The starting design is a nanobody set against the bacterial large ribosomal subunit protein uL23. Changes in binding are a computational model's assessment of predicted interfaces, so neither structures nor outcomes are measured.

Target sequence: MKDPRQVLRTLLISEKSLASRAKNNDYVFEVDRNANKIDIKNAIEKLYNVKVEKVMTMNNPGKQRRMGRYRPGYTPEWKKAIVKLAKDQKIQEFENL

Starting nanobody: QVQLQESGGGLVQPGGSLRLSCAASGRSISTYNMSWFRQAPGKEREFVAVAYKGGGDTFYADSVQGRFTVSRDDAKNTVYLQMNSLKPEDTAVYYCAIIARDESGWLRFYWGQGTQVTVSA

Here is the predicted structure of the unmutated complex.
């Protein structure tokens, strides 16, 4: 089981993530590429003392920013996790979202 | 350890403009999304804008879309908020923030001390 302290990379703030937070009590994280759903659930429950109802993961390919004639900027591959908390639960650390 | 220091707040008339700055130290901002929040009197702190790492992309709260522009200068380790067409409803303390892992592995906000913006009618 992966060390919970190494699983979460950041919380994503975007139009979609804010809408999902408001509608479904979901949080959207960037996570370690090698973390599975079990690792992510365990990390969030341990770190924030909440109950997770569901985890969905997606692997997002890195963006090659090959626009025009210049050499590309490059973003690495990253894993996204959508984490739904149990009813009436929230992560106090992120209450402002 | 990251420290954030906002500046550029002040008193301005409706329709006016202000430019806020947030200087970061202790960490390079180049690998972090940089955010602005604000807190009006008697209200909870609310999201305003984010400048994503990796160049160019931004996102804004509906209430400021089209009036505010967030930007970053990673070489100067600084993020900016250009606020145009200011309204009395924009009166708040403005905070710069990042979300980063602490030494214990918890993902949390790091906040600046804030800068006051007052838009008087």
């Amino acid at each position: 089981m992966k060390d919970p302290r190494q699983v979460l990379r950041t919380l994503l703030i975007s139009e979609k993530s804010l809408a999902s937070r408001a509608k479904n009590n979901d949080y959207v994280f960037e996570v370690d590429r090698n973390a599975n759903k079990i690792d992510i659930k365990n990390a969030i429950e341990k770190l924030y003392n909440v109950k997770v109802e569901k985890v969905m993961t997606m692997n997002n390919p890195g963006k090659q920013r090959r626009m025009g004639r210049y050499r590309p900027g490059y973003t690495p591959e990253w894993k996204k996790a959508i984490v739904k908390l149990a009813k009436d639960q929230k992560i106090q650390e992120f209450e402002n979202l | 350890q990251v420290q954030l220091q906002e500046s550029g707040g002040g008193l301005v008339q409706p329709g006016g403009s202000l430019r806020l700055s947030c200087a970061a130290s202790g960490r390079s901002i180049s690998t972090y999304n940089m955010s602005w929040f604000r807190q009006a009197p008697g209200k909870e702190r609310e999201f305003v804008a984010v400048a994503y790492k990796g160049g160019g992309d931004t996102f804004y709260a509906d209430s400021v879309q089209g009036r505010f522009t967030v930007s970053r200068d990673d070489a100067k380790n600084t993020v900016y908020l250009q606020m145009n067409s200011l309204k009395p409803e924009d009166t708040a303390v403005y905070y710069c923030a990042i979300i980063a892992r602490d030494e214990s592995g918890w993902l949390r906000f790091y906040w600046g001390q804030g800068t006051q913006v007052t838009v008087s009618a």

Numbering runs sequentially along each chain, without an antibody scheme. The nanobody's CDR3 loop makes much of the contact. Its Leu107 lies among target Leu8, Arg9, Thr10, Phe29 and Phe94, its Trp106 rests on target Leu47 and Tyr48, and its Ile99 meets target Leu11 and Phe94. In CDR2, Lys53 and Asp57 form salt bridges with target Glu30 and Arg65. Framework Phe37 and Phe47 cover target Leu97 and Ile13, respectively.

Each step edits the parent sequence, the best nanobody so far, and is compared with it.

What happens when Tyr52 changes to Asp and Phe109 to Val? Tyr52, in CDR2, hydrogen-bonds to the backbone of target Ile13, while Phe109, in CDR3, rests on target Phe94 and Leu97. The variant ranks higher, and both edits carry forward. Asp52 has no lasting contact, but Val109 keeps both hydrophobic partners. Nanobody Phe37 gains target Ile13 and Leu18, and Phe47 gains target Ser14, while nanobody Phe59 leaves target Ser14, Glu15 and Leu18. Removing bulky rings may let the framework settle differently, though neither edit can be credited alone.

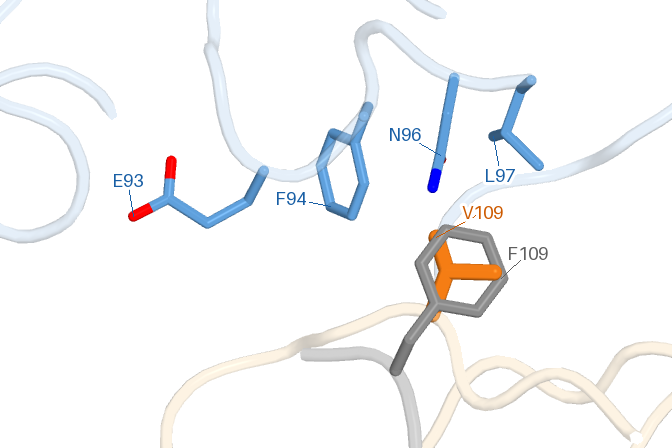
Phe109 to Val near target Phe94 and Leu97, with the old side chain gray, the new one orange and target residues blue. Here and below, any dashes link polar atoms that lie close in one sampled model; the description keeps to bonds found in a majority of the models.

How does the design respond to Asp57 to Gly with Leu107 to Tyr? In this parent, Asp57 pairs with target Lys63. Leu107 lies against target Arg9 and Thr10, and its backbone hydrogen-bonds to target Tyr48. Predicted affinity decreases sharply, and the parent stays. The model cannot place the variant reliably, so its contacts are unknown. Losing the salt bridge or crowding the leucine's site could be responsible.

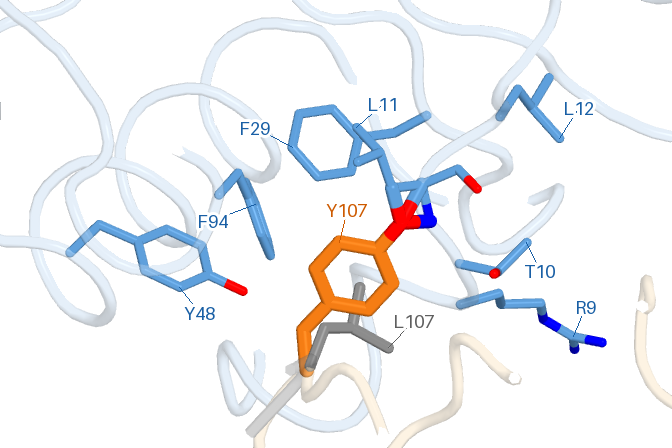
Leu107 to Tyr, with target Arg9, Thr10, Phe29, Tyr48 and Phe94.

What follows from Ile99 to Val and Gly105 to Glu, both in CDR3? Ile99 sits against target Leu11 and Ile13, and Gly105 only grazes target Arg5. The variant scores below the parent and is dropped. Val99 keeps the same partners, and Glu105 leans on target Arg5 without forming a salt bridge. The contacts do not explain the decline, though valine may fill the space less well, or the loop may need glycine's flexibility.

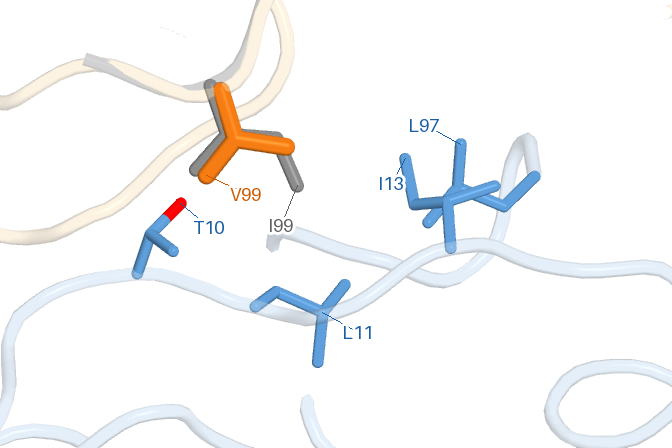
Ile99 to Val beside target Leu11 and Ile13.

What does Ile99 to Pro do by itself? The isoleucine again starts against target Leu11 and Ile13. The variant ranks far lower, with no dependable binding position, and the parent is kept. Proline restricts the backbone, removes its hydrogen-bond donor and has less reach, so it probably disturbs both the base of CDR3 and the hydrophobic fit.

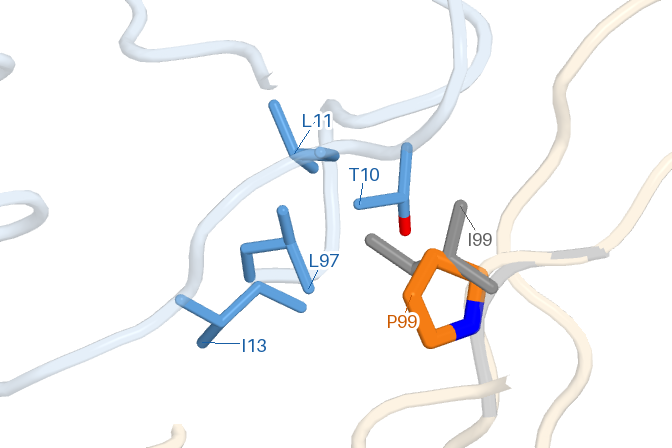
Ile99 to Pro, with target Thr10, Leu11, Ile13 and Leu97.

What comes of pairing Ser104 to Leu with Leu107 to Phe? Ser104, in CDR3, makes a backbone hydrogen bond to target Arg5, and Leu107 contacts target Arg9, Thr10 and Tyr48. The edits are expected to reduce affinity greatly and are discarded. No trustworthy arrangement of the complex emerges. Phenylalanine is hydrophobic like leucine, which suggests that shape matters here, although Leu104 could also be the cause.

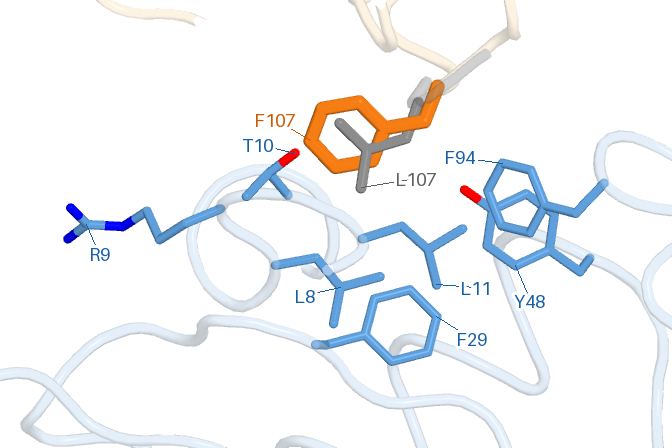
Leu107 to Phe among target Arg9, Thr10, Phe29, Tyr48 and Phe94.

How do Gly105 to Asp and Leu107 to Gly fare? Gly105 brushes target Arg5, while Leu107 lies on target Arg9 and Thr10 and bonds through its backbone to target Tyr48. The modelled interaction gets much weaker, leaving the parent in place. How this variant would sit is uncertain. Glycine at 107 probably leaves the leucine's space empty, and aspartate may also restrict the loop.

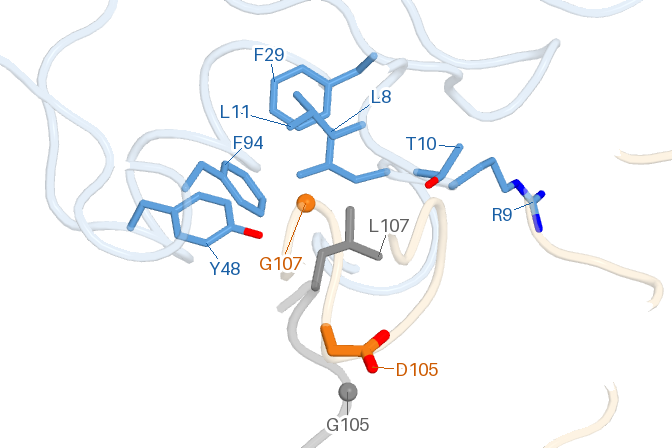
Leu107 to Gly and Gly105 to Asp, laid onto the parent's pose near target Arg9, Thr10 and Tyr48.

What is the effect of Ser35 to Phe with Ser104 to Gln? Ser35, in CDR1, scarcely reaches target Ile13, and the backbone of Ser104 bonds to target Arg5. The pair scores far below the parent and is set aside. Phe35 presses against target Ile13, and nanobody Val109 gains a backbone hydrogen bond to target Glu93. However, Gln104 only skims target Arg5, and nanobody Phe37 loses target Leu18. The added ring may displace its neighbors, or the lost bond may loosen CDR3.

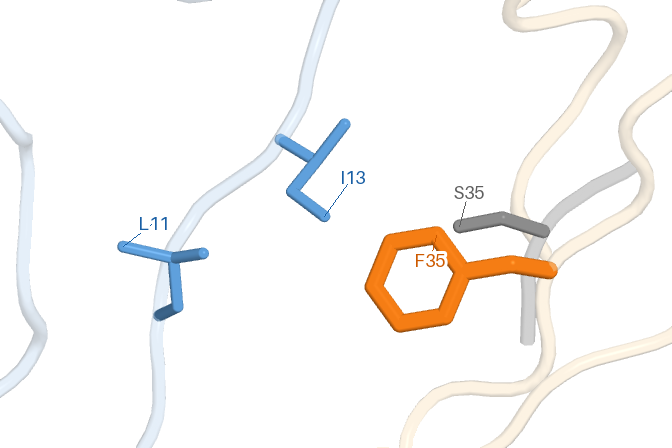
Ser35 to Phe next to target Leu11 and Ile13.

Where do Lys53 to Asn and Arg101 to Gln leave the design? Lys53 pairs with target Glu30, and Arg101, in CDR3, hydrogen-bonds to the backbone of target Arg5 and Leu8. Predicted affinity decreases, so neither edit is kept. Gln101 preserves those hydrogen bonds, whereas the shorter, neutral Asn53 finds no stable partner. The missing salt bridge is the likelier cause, though the edits are not tested separately.

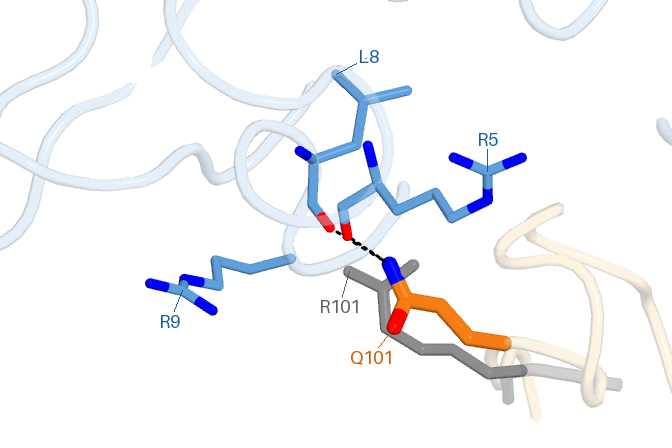
Arg101 to Gln, with target Arg5, Leu8 and Arg9.

What happens with Ile99 to Trp and Val109 to Leu? Ile99 contacts target Leu11 and Ile13, and Val109 contacts target Phe94 and Leu97. This variant ranks far below the parent, which stands. The model settles on no convincing complex. Position 109 holds the larger phenylalanine in the starting design, so crowding by tryptophan at 99 seems the more plausible problem.

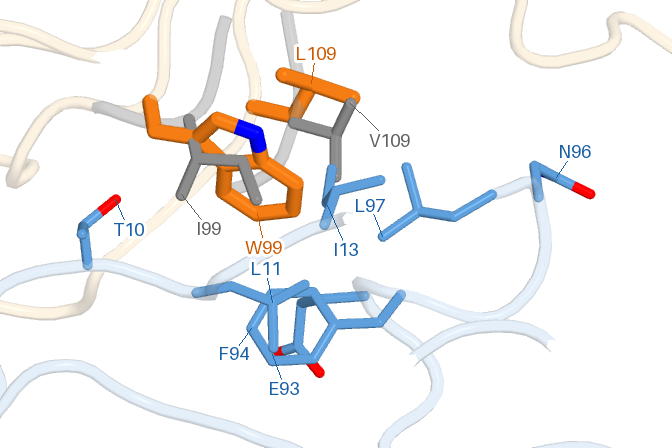
Ile99 to Trp and Val109 to Leu, with target Leu11, Ile13, Phe94 and Leu97.

How does the design respond to Gly55 to Ser with Trp106 to Tyr? Gly55, in CDR2, has no regular partner in this parent, and Trp106 rests on target Leu47. The modelled interaction gets stronger, and both edits enter the parent sequence. Ser55 lightly touches target Lys63 and Thr75, while Tyr106 stays on target Leu47. These small differences do not explain the gain, although a smaller, more polar ring may suit the site.

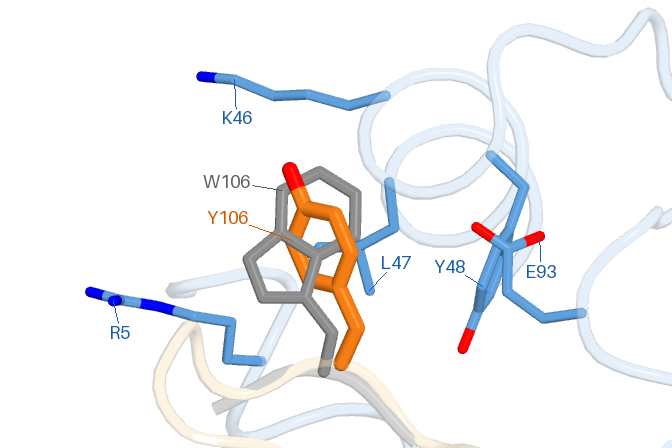
Trp106 to Tyr near target Leu47, Tyr48 and Glu93.

What do Gly105 to Ser and Leu107 to Pro bring? Gly105 grazes target Arg5. Leu107 now nestles among target Arg9, Thr10, Phe29 and Phe94, with its backbone bonded to target Tyr48. Predicted affinity decreases steeply, and the edits are dropped. Ser105 rests on target Arg5. Pro107 keeps the backbone bond and meets target Leu8 and Thr10, but loses Arg9 and both phenylalanines. Nanobody Ile99 gains target Thr10, while nanobody Arg101 loses its bond to target Leu8 and sits near the like-charged target Arg9. Poorer filling of the hydrophobic site and a shifted loop probably both contribute.

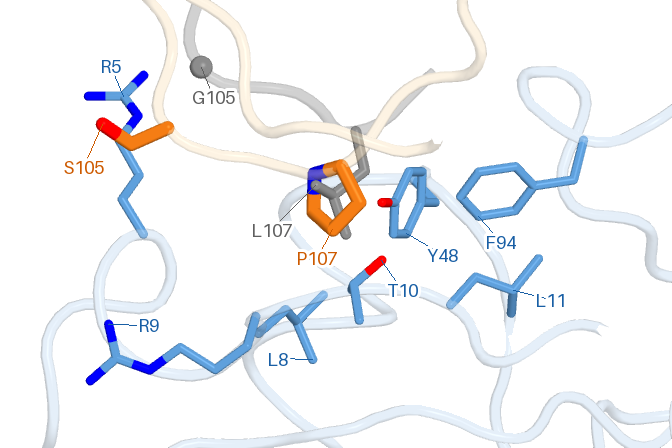
Leu107 to Pro and Gly105 to Ser, with target Arg5, Leu8, Thr10 and Phe94.

What does Tyr106 to Arg do alone? The tyrosine lies against target Leu47. This edit is expected to enhance affinity and is carried forward. Arg106 lies along target Leu47 and Tyr48, hydrogen-bonds to the Leu47 backbone and forms a salt bridge with target Glu93. Arginine likely suits this mixed surface because its hydrocarbon stem supplies packing while its charged tip reaches the acid.

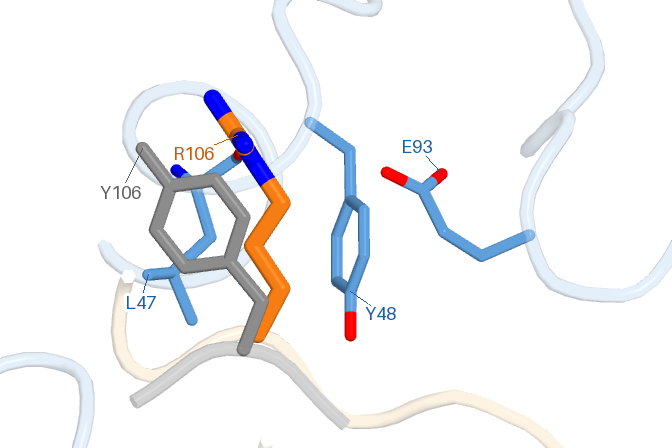
Tyr106 to Arg among target Leu47, Tyr48 and Glu93.

What follows from Lys53 to Pro with Arg106 to Trp? Lys53 pairs with target Glu30, and Arg106 engages target Leu47, Tyr48 and Glu93. The variant scores far below the parent and is not kept. Pro53 makes no consistent contact, and Trp106 retains only its packing on target Leu47. Nanobody Arg101 also stops packing against target Arg5, and nanobody Arg108 leaves target Glu93. Removing salt bridges from both loops probably accounts for much of the drop.

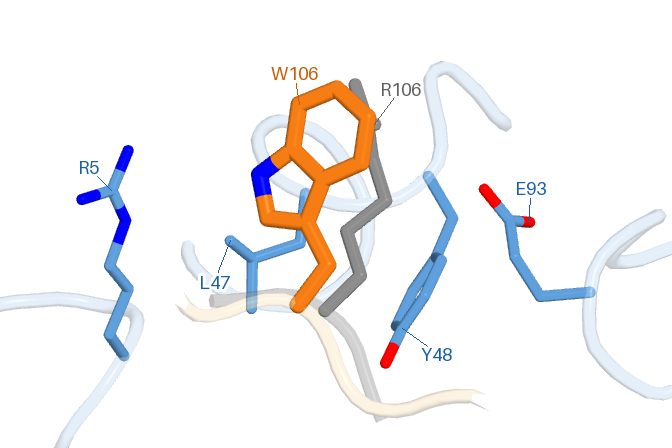
Arg106 to Trp, with target Arg5, Leu47, Tyr48 and Glu93.

How does Gly105 to Arg fare on its own? The glycine makes only glancing contact with target Arg5 and Leu47. The modelled interaction gets weaker, so glycine stays. Arg105 lies against target Arg5, bringing like charges together, and nanobody Arg101 loses its packing there. Repulsion may contribute, but variants with acidic or neutral residues here also rank lower, albeit with other edits. A preference for glycine's small size or flexibility would fit them all.

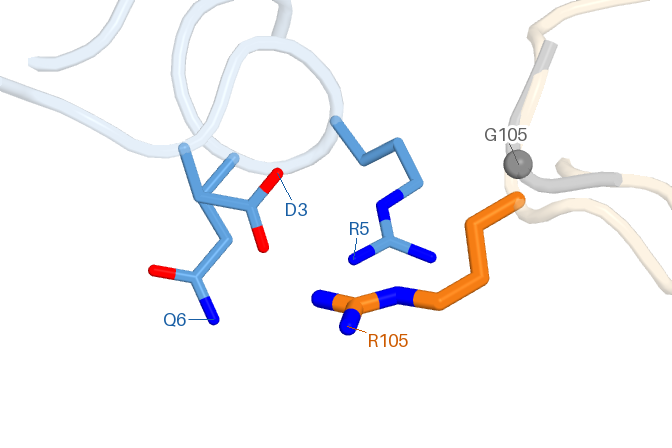
Gly105 to Arg near target Asp3, Arg5 and Gln6.

What is the effect of Ser55 to Arg with Arg106 to Lys? Ser55 brushes target Thr75, and Arg106 contacts target Leu47, Tyr48 and Glu93. Predicted affinity is about unchanged, and the parent is retained. Arg55 just reaches target Gly73. Lys106 keeps the packing and salt bridge but lacks the hydrogen bond to target Leu47. Unless the edits offset each other, a long, positive side chain seems to be what counts at 106.

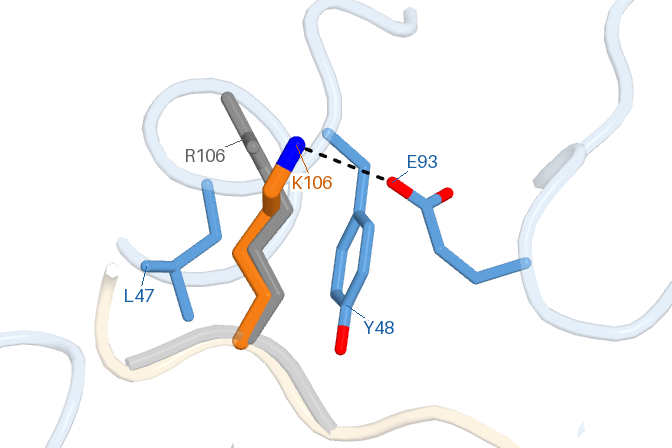
Arg106 to Lys beside target Leu47, Tyr48 and Glu93.

What comes of Arg106 to Trp with Leu107 to Tyr? Arg106 joins target Leu47, Tyr48 and Glu93, while Leu107 lies among target Arg9, Thr10, Phe29 and Phe94. The variant ranks far lower and is discarded. Its placement is too uncertain to read contacts from. Tryptophan cannot form the salt bridge, and tyrosine may again be a poor fit for the leucine's site.

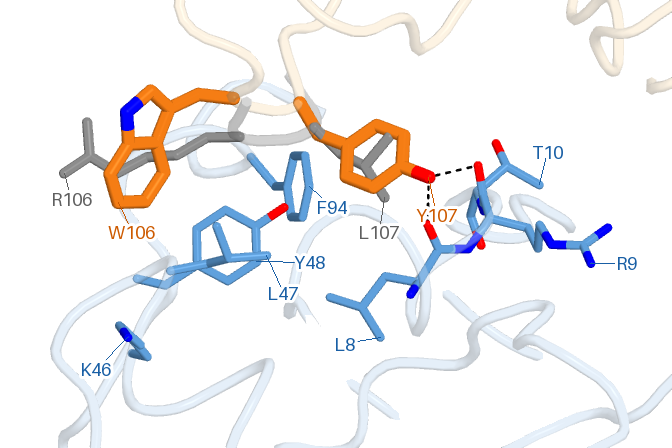
Leu107 to Tyr and Arg106 to Trp, with target Arg9, Thr10, Leu47, Tyr48 and Phe94.

The best design overall carries Tyr52 to Asp, Gly55 to Ser, Trp106 to Arg and Phe109 to Val. It ranks far higher than the starting nanobody, and its interface is predicted with confidence.

Final nanobody: QVQLQESGGGLVQPGGSLRLSCAASGRSISTYNMSWFRQAPGKEREFVAVADKGSGDTFYADSVQGRFTVSRDDAKNTVYLQMNSLKPEDTAVYYCAIIARDESGRLRVYWGQGTQVTVSA

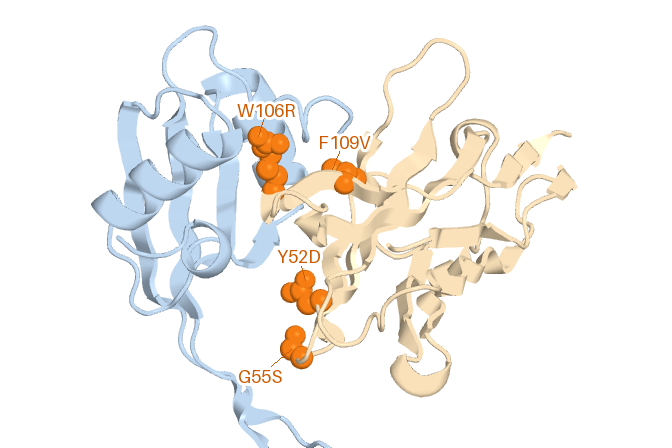
The whole final complex, with the target pale blue, the nanobody pale orange and side chains that differ from the start as orange spheres.

For this target, the predictions favor well-fitted aliphatic side chains in CDR3: Leu107 against target Thr10, Phe29 and Phe94, Ile99 against target Leu11 and Ile13, and Val109 against target Phe94 and Leu97. Framework Phe37 and Phe47 extend this hydrophobic contact across target Ile13 and Leu18, and framework Trp111 meets target Asn96 and Leu97.

Around these, the model favors complementary charges: arginine, or probably lysine, at 106 for target Glu93, Lys53 for target Glu30, and Asp57 for target Lys63. Nanobody Arg101 adds hydrogen bonds to the backbone of target Arg5 and Leu8, while position 55 appears more tolerant.

The predictions argue against proline at 99 and arginine at 105, each tested alone. Evidence from paired edits also discourages aromatics, glycine or proline at 107, tryptophan at 99, phenylalanine at 35, replacing Ser104 or Gly105, and giving up the salt bridges.